# Side-chain preferences of a nanobody at a lysine-rich phosphatase surface

A surface rich in lysine poses a double problem, because each side chain offers both a positive charge and a stretch of hydrocarbon. At this site, on a tyrosine-protein phosphatase domain-containing protein from Spirurina, such residues mingle with aromatic and aliphatic groups across loops and helices. The binder is a nanobody. All structures and outcomes here are computed, and none is an experimental measurement.

Target sequence: MNDWESLLLFVANIALRNQMKGRKSATRKKSGTDIKSNPKQPNVAKCQANARTEVERWVRRALEKGVGGLREEFLSLKRYIPEGMTTNAFQGTFESGKSRYKDVPCQDKYRVVLRWPGVTEDYIHANYIATPINEKRFICTQGPMPNSVLDFWHMVVQEESDSIVMLTNTIEKGLNKCEQYWPNDAGQTVSFGDITVSNMAVPYYKLLQYDGAIKLV

Starting nanobody: QVQLQESGGGLVQPGGSLRLSCAASGLLSRNYVMSWYRQAPGKERELVATTSSMSSTTQYADSVKGRFTISRDNAKNTVSLQMNSLKPEDTAVYYCNLLEDSPFDDGEYWGQGTQVTVSS

This is the structural model for those sequences.
Amino acid sequence: MNDWESLLLFVANIALRNQMKGRKSATRKKSGTDIKSNPKQPNVAKCQANARTEVERWVRRALEKGVGGLREEFLSLKRYIPEGMTTNAFQGTFESGKSRYKDVPCQDKYRVVLRWPGVTEDYIHANYIATPINEKRFICTQGPMPNSVLDFWHMVVQEESDSIVMLTNTIEKGLNKCEQYWPNDAGQTVSFGDITVSNMAVPYYKLLQYDGAIKLV
Amino acid sequence: QVQLQESGGGLVQPGGSLRLSCAASGLLSRNYVMSWYRQAPGKERELVATTSSMSSTTQYADSVKGRFTISRDNAKNTVSLQMNSLKPEDTAVYYCNLLEDSPFDDGEYWGQGTQVTVSS
């Protein structure tokens, strides 16, 4: 499985932003009758040149805006609500304590629905984020709470995420922002229901090995 | 908007006691940290005591351990600082500080300060 098809999961206490409009490039859906048909092979050199150009454009834009400009752009988006957005699942589960912030909803259309055997509550405060070629390229979620660490690992295994990008500390200025949802010590193993998570202790970052529904401990 | 109302300062003799109180209103989160700081004339503001709304964790500056006690009333969103065995070096303006968990920027708020004077 190559990197552009991998599911990345972001853990953040930043307000979940759902950019409903990706680029207006159509994601072509193959029909079942055309699965084996490929009228044209992608031009790898042209695709790589386009990617390099887009990265350069993005870098120029970020540098021209600077930290202050980027912060202003973020603030202008934090109250954006797409037309037709509904948040019924968020609203119906807020009092049960599944979401950290009353004013940071998760929209129904793109929420991650938990489908773990034996689990009746299907809500986790998490949503899919698309790229033009993959409608489920990313998941954005809040820092797990004490009562949602198990839900978090169910989601990771269910969605077959291979990477977690954690954008918060567990404690920031004395505030609990995220539970210690992973084994912190090298070689440590922790179980969350049927899921076993091991810290594999590699250089440069934590690599967690987890075992989904196929590992029965 | 969060507002902090401090009370309980005053003049006291060495060895005496005072109880400071700080009530918070306008909170949007149940997850916050309340602290007492103090600033003596010509000195930098220093942390005195801190407590979290979501845990029993408390911390004290070394200079006040065993003499000061911070406590919290969650129903009233109020923190108190019981100051016993007061010394002249405890003379300062005492400030209530609140840090509120926020999905965007941290919500940090300060009271206006209350004077504590310890003198014979």
């Amino acid at each position: 499985m190559n990197d552009w098809e991998s599911l990345l999961l972001f853990v953040a206490n930043i307000a979940l932003r759902n950019q409903m409009k990706g680029r207006k490039s159509a994601t072509r859906k193959k029909s079942g009758t055309d699965i084996k048909s490929n009228p044209k092979q992608p031009n790898v050199a042209k695709c790589q040149a386009n990617a390099r150009t887009e990265v350069e454009r993005w870098v120029r834009r970020a540098l021209e805006k600077g930290v202050g400009g980027l912060r202003e752009e973020f603030l202008s988006l934090k109250r954006y609500i797409p037309e037709g957005m509904t948040t019924n699942a968020f609203q119906g589960t807020f009092e049960s304590g599944k979401s950290r912030y009353k004013d940071v909803p998760c929209q129904d259309k793109y929420r991650v629905v938990l489908r773990w055997p034996g689990v009746t509550e299907d809500y986790i405060h998490a949503n899919y984020i698309a790229t033009p070629i993959n409608e489920k390229r990313f998941i954005c979620t809040q820092g797990p709470m004490p009562n949602s660490v198990l839900d978090f690992w169910h989601m990771v295994v269910q969605e077959e995420s291979d990477s977690i990008v954690m954008l918060t500390n567990t404690i920031e200025k004395g505030l609990n922002k995220c539970e210690q949802y992973w084994p912190n010590d090298a070689g440590q193993t922790v179980s969350f229901g049927d899921i076993t998570v091991s810290n594999m202790a590699v250089p440069y970052y934590k690599l967690l090995q987890y075992d989904g529904a196929i590992k029965l401990v | 908007q969060v507002q902090l109302q401090e009370s309980g300062g005053g003049l006291v003799q060495p060895g005496g006691s005072l109880r400071l109180s700080c009530a918070a209103s306008g909170l949007l989160s149940r997850n916050y940290v309340m602290s007492w700081y103090r600033q003596a004339p010509g000195k930098e503001r220093e942390l005195v005591a801190t407590t979290s709304s979501m845990s029993s964790t408390t911390q004290y500056a070394d200079s006040v351990k065993g003499r000061f006690t911070i406590s919290r009333d969650n129903a009233k969103n109020t923190v108190s600082l019981q100051m016993n065995s007061l010394k002249p070096e405890d003379t300062a303006v005492y400030y209530c500080n609140l840090l509120e968990d926020s999905p965007f920027d941290d919500g940090e708020y300060w009271g206006q300060g209350t004077q504590v004077t310890v003198s014979s």

Numbering runs sequentially along each chain, without antibody conventions. Initially, the binder's CDR3 reaches the target's Tyr101, the Lys173–Lys177 loop and helical residues including Phe74 and Lys78, while CDR1 also meets that loop. Each variant is built on and compared with the template, the best design so far.

## 1. L99I/D101R

L99I/D101R is predicted to make the binder far less adherent, and the template stands. In CDR3, Leu99 originally rests against target Lys173 and Leu175, while Asp101 hydrogen-bonds to target Tyr101 and pairs with Lys177. The variant cannot be placed reliably. Charge reversal beside a lysine is a plausible cause, although Ile99 may contribute.

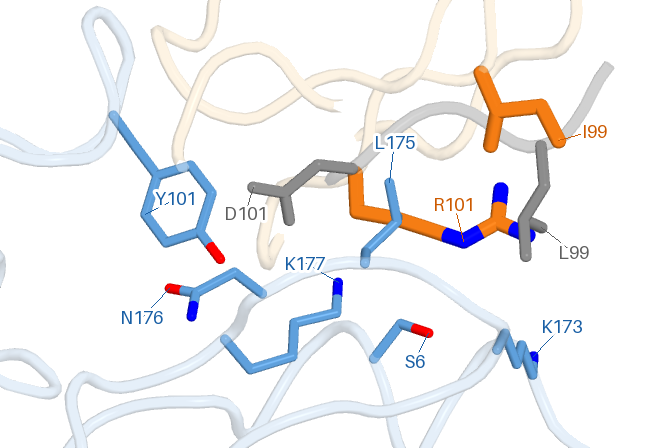
L99I/D101R is shown with old side chains in gray, new ones in orange, and target residues, including Tyr101, Lys173, Leu175 and Lys177, in blue. Here and below, any dashes link polar atoms that lie close in one sampled model; the text counts only contacts that most of the models share.

## 2. D105G/D106Y

The binder with D105G/D106Y is expected to outbind the template and replaces it. Position 105 trades a salt bridge with target Arg71 for a backbone hydrogen bond to Lys177, perhaps helped by glycine's flexibility. Tyr106 lies against target Lys173, which the aspartate only grazed. The gain comes despite binder Leu99 leaving target Leu175 and binder Phe104 leaving target Lys78.

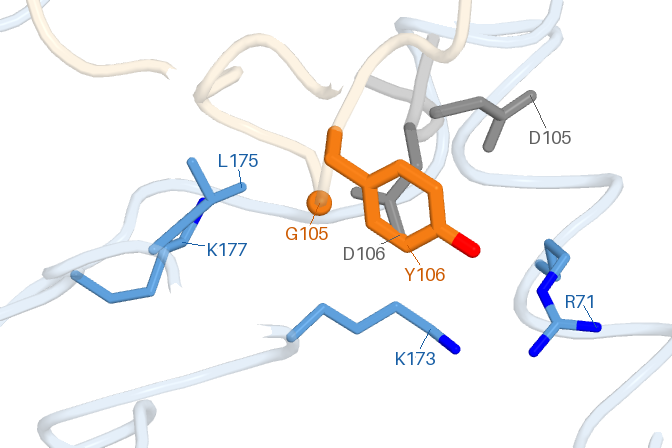
D105G/D106Y is shown with target Arg71, Lys173, Leu175 and Lys177.

## 3. L28R/S29G

For L28R/S29G, the model expects binding to hold, so the template stays. In CDR1, Leu28 contacts target Lys102 and shares a backbone hydrogen bond with it, whereas Arg28 meets target Asp103. Gly29 loses serine's faint contact with target Arg100. These contacts appear replaceable.

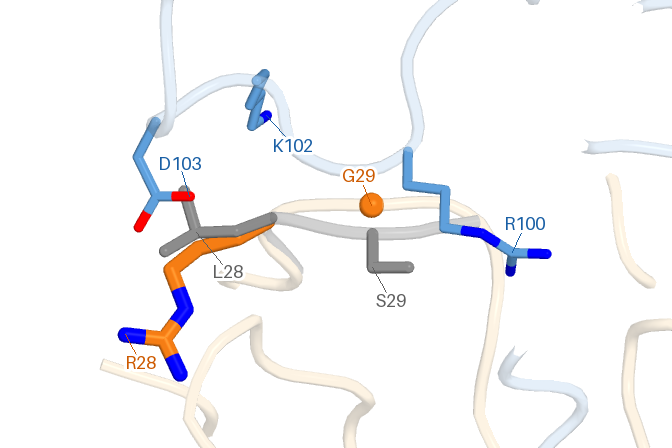
L28R/S29G is shown with target Arg100, Lys102 and Asp103.

## 4. D101E/S102M

The model suggests that D101E/S102M lowers affinity, and the pair is discarded. Glu101 keeps aspartate's bonds to target Tyr101 and Lys177 but loses a salt bridge the template makes with Arg100. Met102 lacks serine's backbone hydrogen bonds to target Tyr101 and Lys177, and binder Pro103 leaves target Val104. The longer side chains may displace CDR3, outweighing new CDR1 contacts.

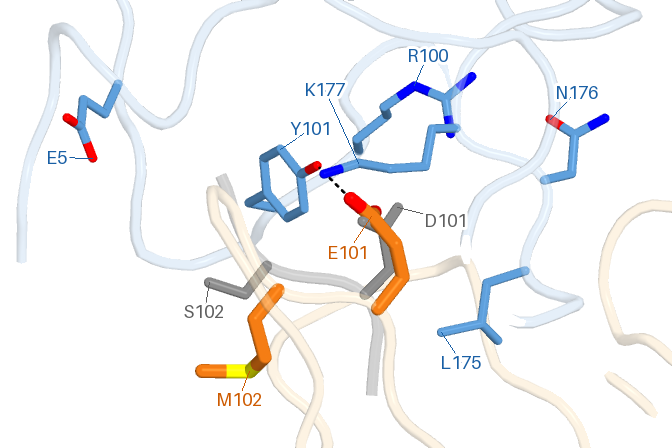
D101E/S102M is shown with target Arg100, Tyr101, Leu175 and Lys177.

## 5. F104Y/Y106R

With F104Y/Y106R, predicted binding goes down, leaving the template unchanged. The ring at 104 moves from target Phe74 to Lys78. Arg106 gives up tyrosine's contact with target Lys173 and approaches Arg71, where repulsion is likely. Binder Gly105 also loses its bond to target Lys177.

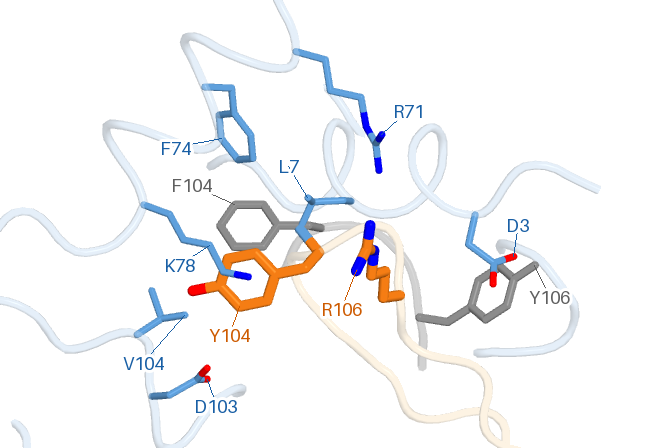
F104Y/Y106R is shown with target Arg71, Phe74 and Lys78.

## 6. L28I/Y106D

L28I/Y106D leaves the modelled grip neither firmer nor weaker, and is not kept. Ile28 loses leucine's hold on target Lys102. Asp106 exchanges contact with target Lys173 for contact with Leu175 and a salt bridge to Lys177. This may offset the loss of backbone bonds from binder Ser102 and Gly105 to that same lysine.

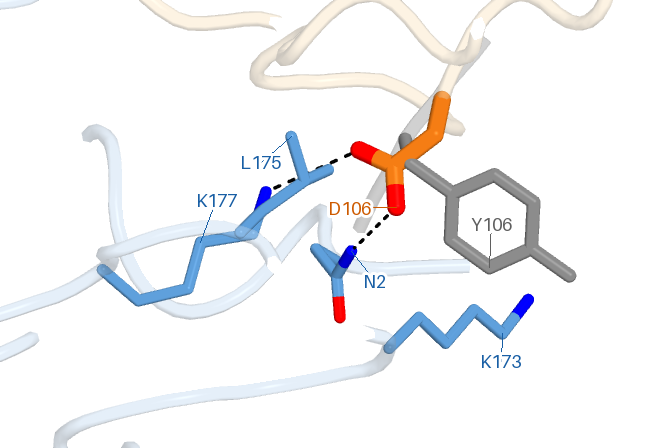
Y106D is shown with target Lys173, Leu175 and Lys177.

## 7. S52Y/Y109K

The S52Y/Y109K binder is predicted to match the template, which remains. In CDR2, Tyr52 covers target Gly174, which serine only brushed, but binder Val33 loses that contact, suggesting a simple exchange. Neither residue at 109 engages the target steadily.

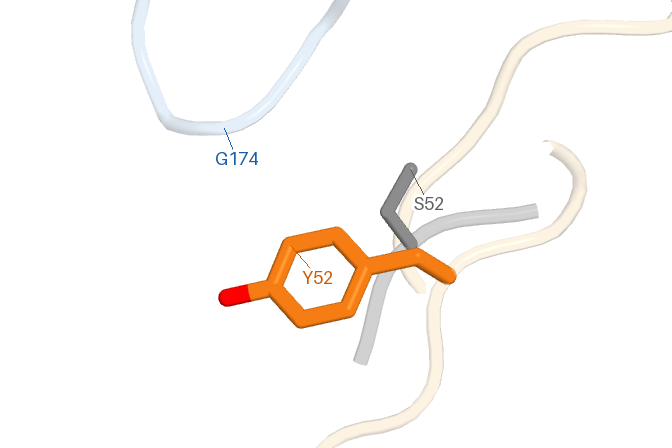
S52Y is shown with target Gly174.

## 8. Y32L/Y106P

For Y32L/Y106P, binding is expected to hold, and neither mutation is retained. Binder residue 32 still only skims target Leu175. Pro106 keeps tyrosine's contact with target Lys173 and adds Leu175, while binder Gly105 loses its bond to target Lys177. An aromatic ring seems unnecessary at 106.

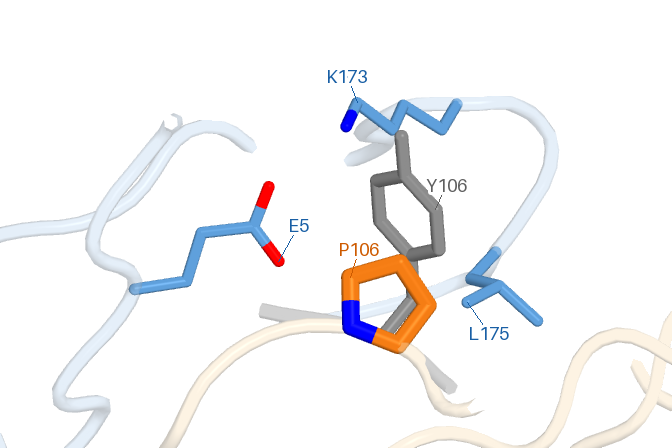
Y106P is shown with target Lys173 and Leu175.

## 9. S102A/P103L

The model suggests that S102A/P103L leaves affinity where it was, so the template persists. Ala102 preserves the bonds to target Tyr101 and Lys177, which use the backbone and need no serine hydroxyl. Leu103, nonpolar like proline, occupies the same patch on target Tyr101 and Val104.

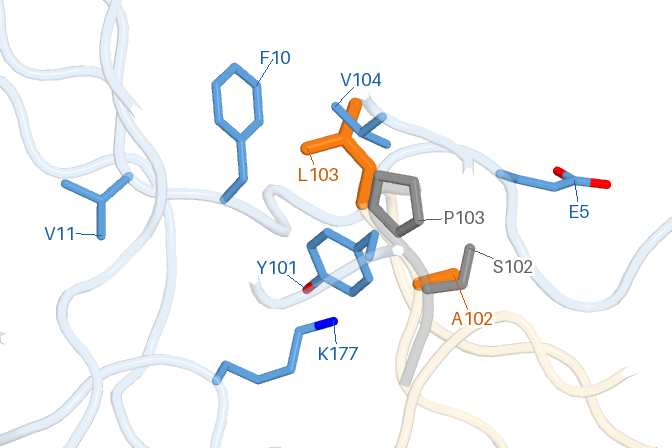
S102A/P103L is shown with target Tyr101, Val104 and Lys177.

## 10. F104L/G107L

With F104L/G107L, computed binding stays put, as does the template. Leu104 meets target Phe74 just as phenylalanine does, implying that an aliphatic group serves equally well. Binder position 107 has no lasting target contact before or after.

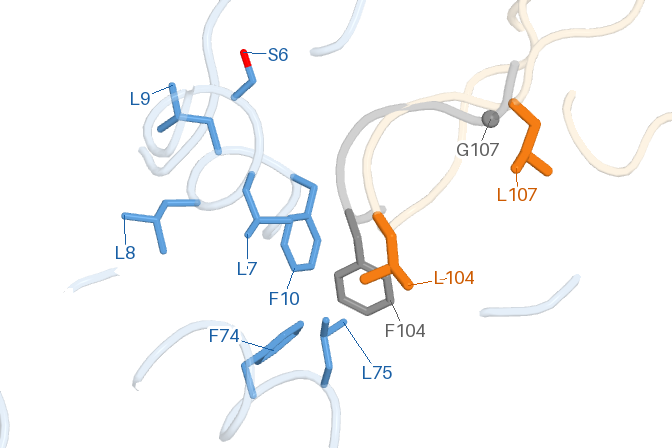
F104L/G107L is shown with target Phe10, Phe74 and Leu75.

## 11. D101I/S102V

D101I/S102V sharply weakens the predicted attachment and is rejected. No dependable binding geometry emerges. Isoleucine cannot reproduce aspartate's salt bridges to target Arg100 and Lys177 or its hydrogen bond to Tyr101. That is the likely cause, though Val102, replacing a serine whose backbone bonds to the target, may share responsibility.

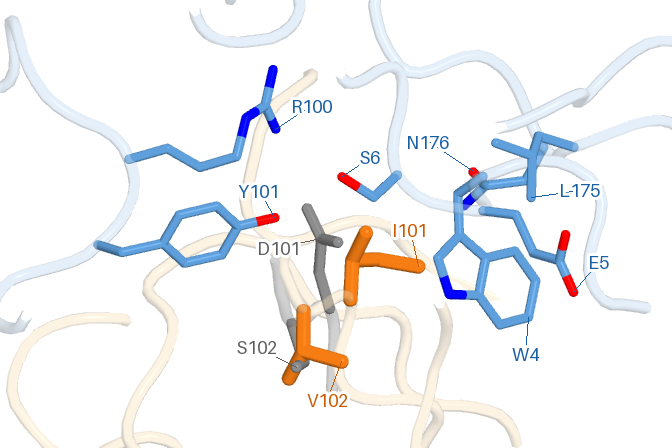
D101I/S102V is shown with target Arg100, Tyr101 and Leu175.

## 12. S102I/F104E

The binder with S102I/F104E is predicted to outbind the template and succeeds it. Ile102 keeps the backbone bond to target Lys177 but loses the one to Tyr101. Glu104 abandons phenylalanine's contact with target Phe74 to lie along Lys78 and form a salt bridge. Glutamate suits both the stem and the charge of lysine, which plausibly explains the gain, although neither mutation is tested alone.

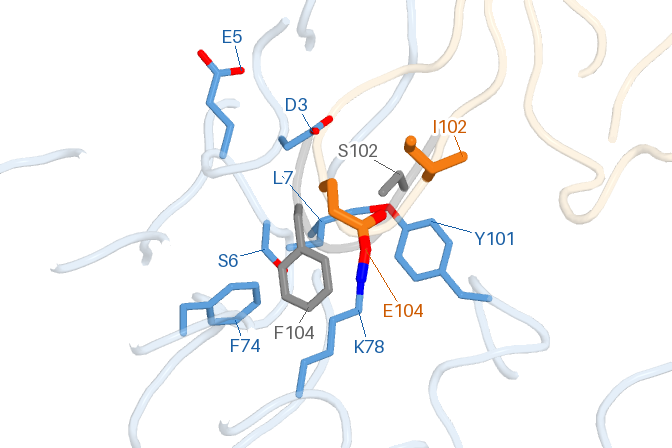
S102I/F104E is shown with target Phe74, Lys78 and Tyr101.

## 13. L28S/R30N

For L28S/R30N, the model expects binding to rise, and this variant becomes the template. Leu28 by now only grazes target Lys102, and Ser28, Arg30 and Asn30 all lack steady target contacts. The contacts do not explain the improvement.

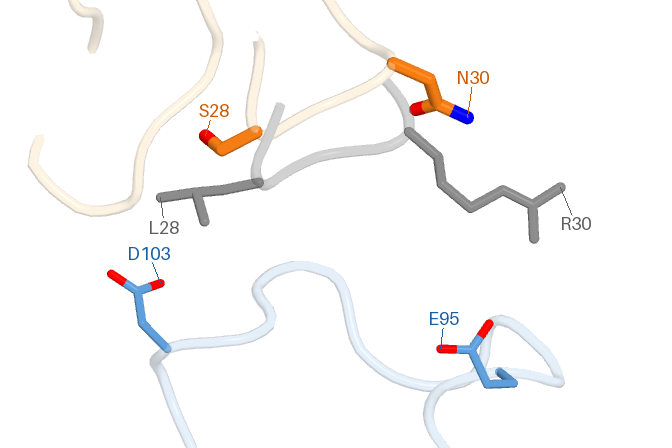
L28S/R30N is shown with target Glu95 and Asp103.

## 14. Y32V/S52T

The model suggests that Y32V/S52T leaves affinity unaltered, and the template is kept. Val32, like tyrosine, scarcely reaches target Leu175. Thr52 sits more closely on target Gly174 than serine does, and binder Met54 meets target Asn176, but these additions apparently count for little.

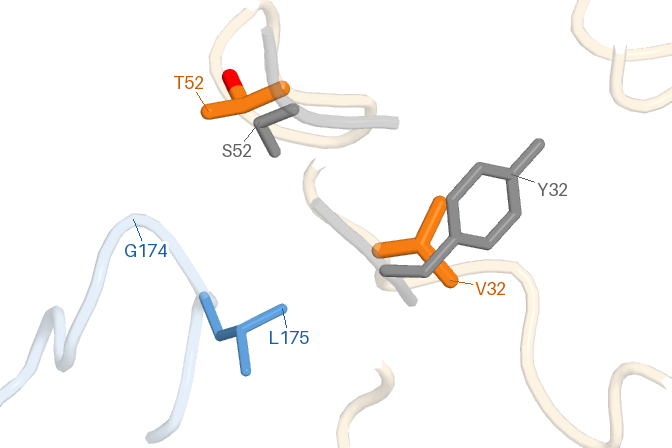
Y32V/S52T is shown with target Gly174 and Leu175.

## 15. Y32V/Y106D

With Y32V/Y106D, predicted binding is steady, so the pair is set aside. Binder position 32 remains marginal at target Leu175. Asp106 retains tyrosine's contact with target Lys173 and adds a salt bridge, whose benefit may be cancelled by the cost of shedding water.

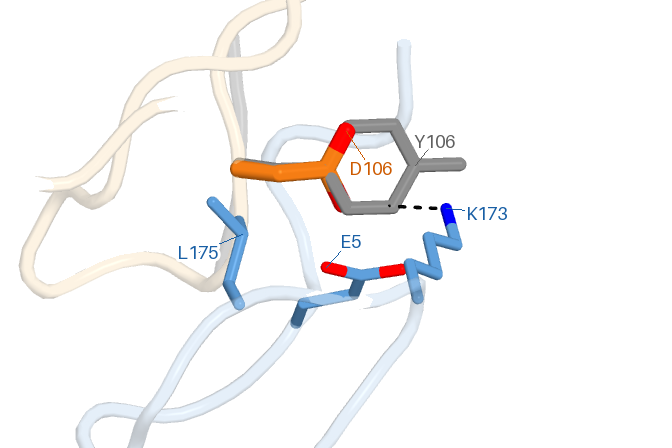
Y106D is shown with target Glu5, Lys173 and Leu175.

## 16. M54L/Y106D

M54L/Y106D makes the binder no more or less adherent in the model, and the template stands. In CDR2, Leu54 brushes target Asn176, where methionine has no steady contact. Asp106 replaces tyrosine's packing against target Lys173 with a salt bridge, seemingly an even trade.

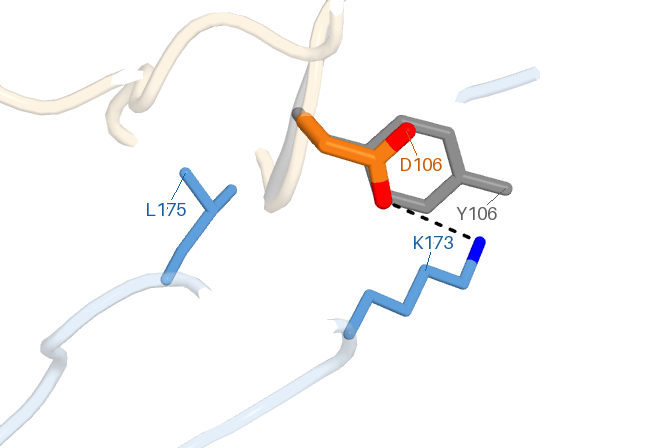
Y106D is shown with target Lys173 and Leu175.

## 17. N31R/I102L

The N31R/I102L binder is expected to underperform the template and is dropped. Arg31 keeps asparagine's hydrogen bond to the backbone of target Asn176 but presses against Arg100, probably incurring repulsion. Leu102 preserves the backbone bond to target Lys177. Elsewhere, binder Val33 and Glu104 lose packing against target Gly174 and Lys78, respectively, and either mutation could be responsible.

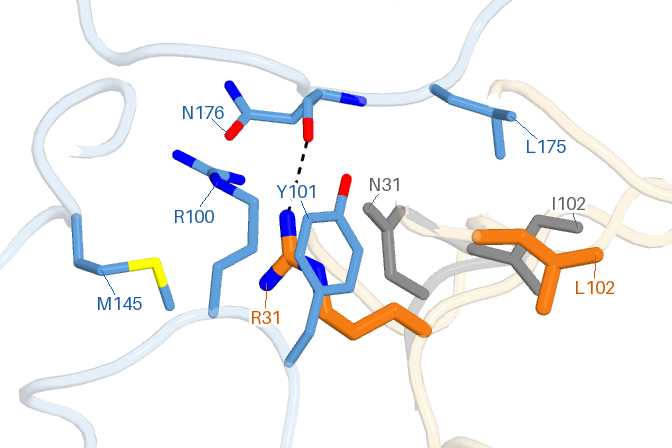
N31R/I102L is shown with target Arg100, Tyr101 and Asn176.

## 18. T57S/Y106D

For T57S/Y106D, the model expects binding to hold, and the template is unchanged. Neither threonine nor serine at CDR2 position 57 engages the target steadily. Asp106 again keeps the contact with target Lys173 and adds a salt bridge, without evident advantage over tyrosine.

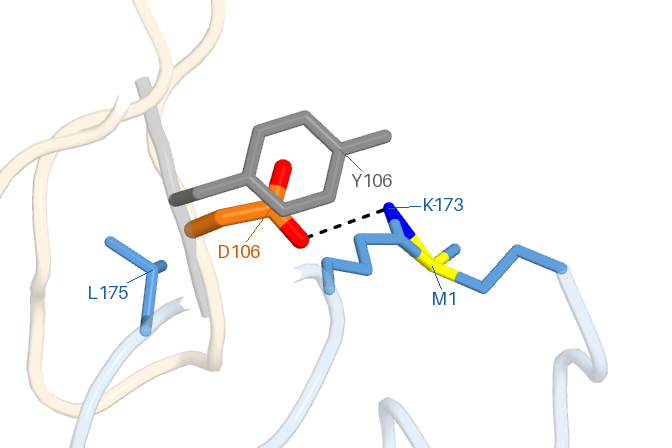
Y106D is shown with target Met1, Lys173 and Leu175.

## The resulting design and the preferences of the site

The best design is variant 13, carrying L28S/R30N/S102I/F104E/D105G/D106Y. It is predicted to bind far better than the starting nanobody, with moderate confidence in the modelled interface.

Final sequence: QVQLQESGGGLVQPGGSLRLSCAASGLSSNNYVMSWYRQAPGKERELVATTSSMSSTTQYADSVKGRFTISRDNAKNTVSLQMNSLKPEDTAVYYCNLLEDIPEGYGEYWGQGTQVTVSS

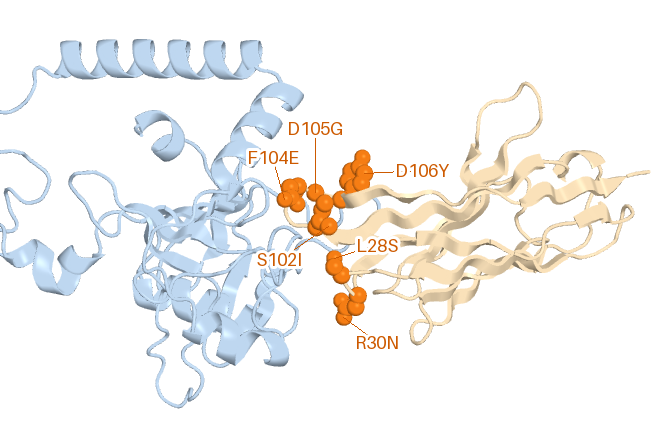
The final complex is shown with the target in pale blue, the binder in pale orange and the side chains that differ from the start as orange spheres.

The predictions favor an interface carried by CDR3, with acidic groups at particular lysines. Binder Asp101 appears central, engaging target Tyr101, Leu175 and Lys177, and glutamate at 104 suits target Lys78. Binder Ile102 and Gly105 address target Lys177 through their backbones. Position 103 accepts proline or leucine against target Tyr101 and Val104, while 106 accepts tyrosine, proline or aspartate near target Lys173. Binder Leu99, Val33 and Asn31 complete the hold on the target's Lys173–Lys177 loop.

Because mutations come in pairs, individual effects remain inferences. With that reservation, the predictions favor keeping the short carboxylate at binder position 101, since every variant that replaces it fares worse, even with glutamate. They also argue against arginine at binder positions 31, 101 and 106, where it adds positive charge beside the target's own arginines and lysines.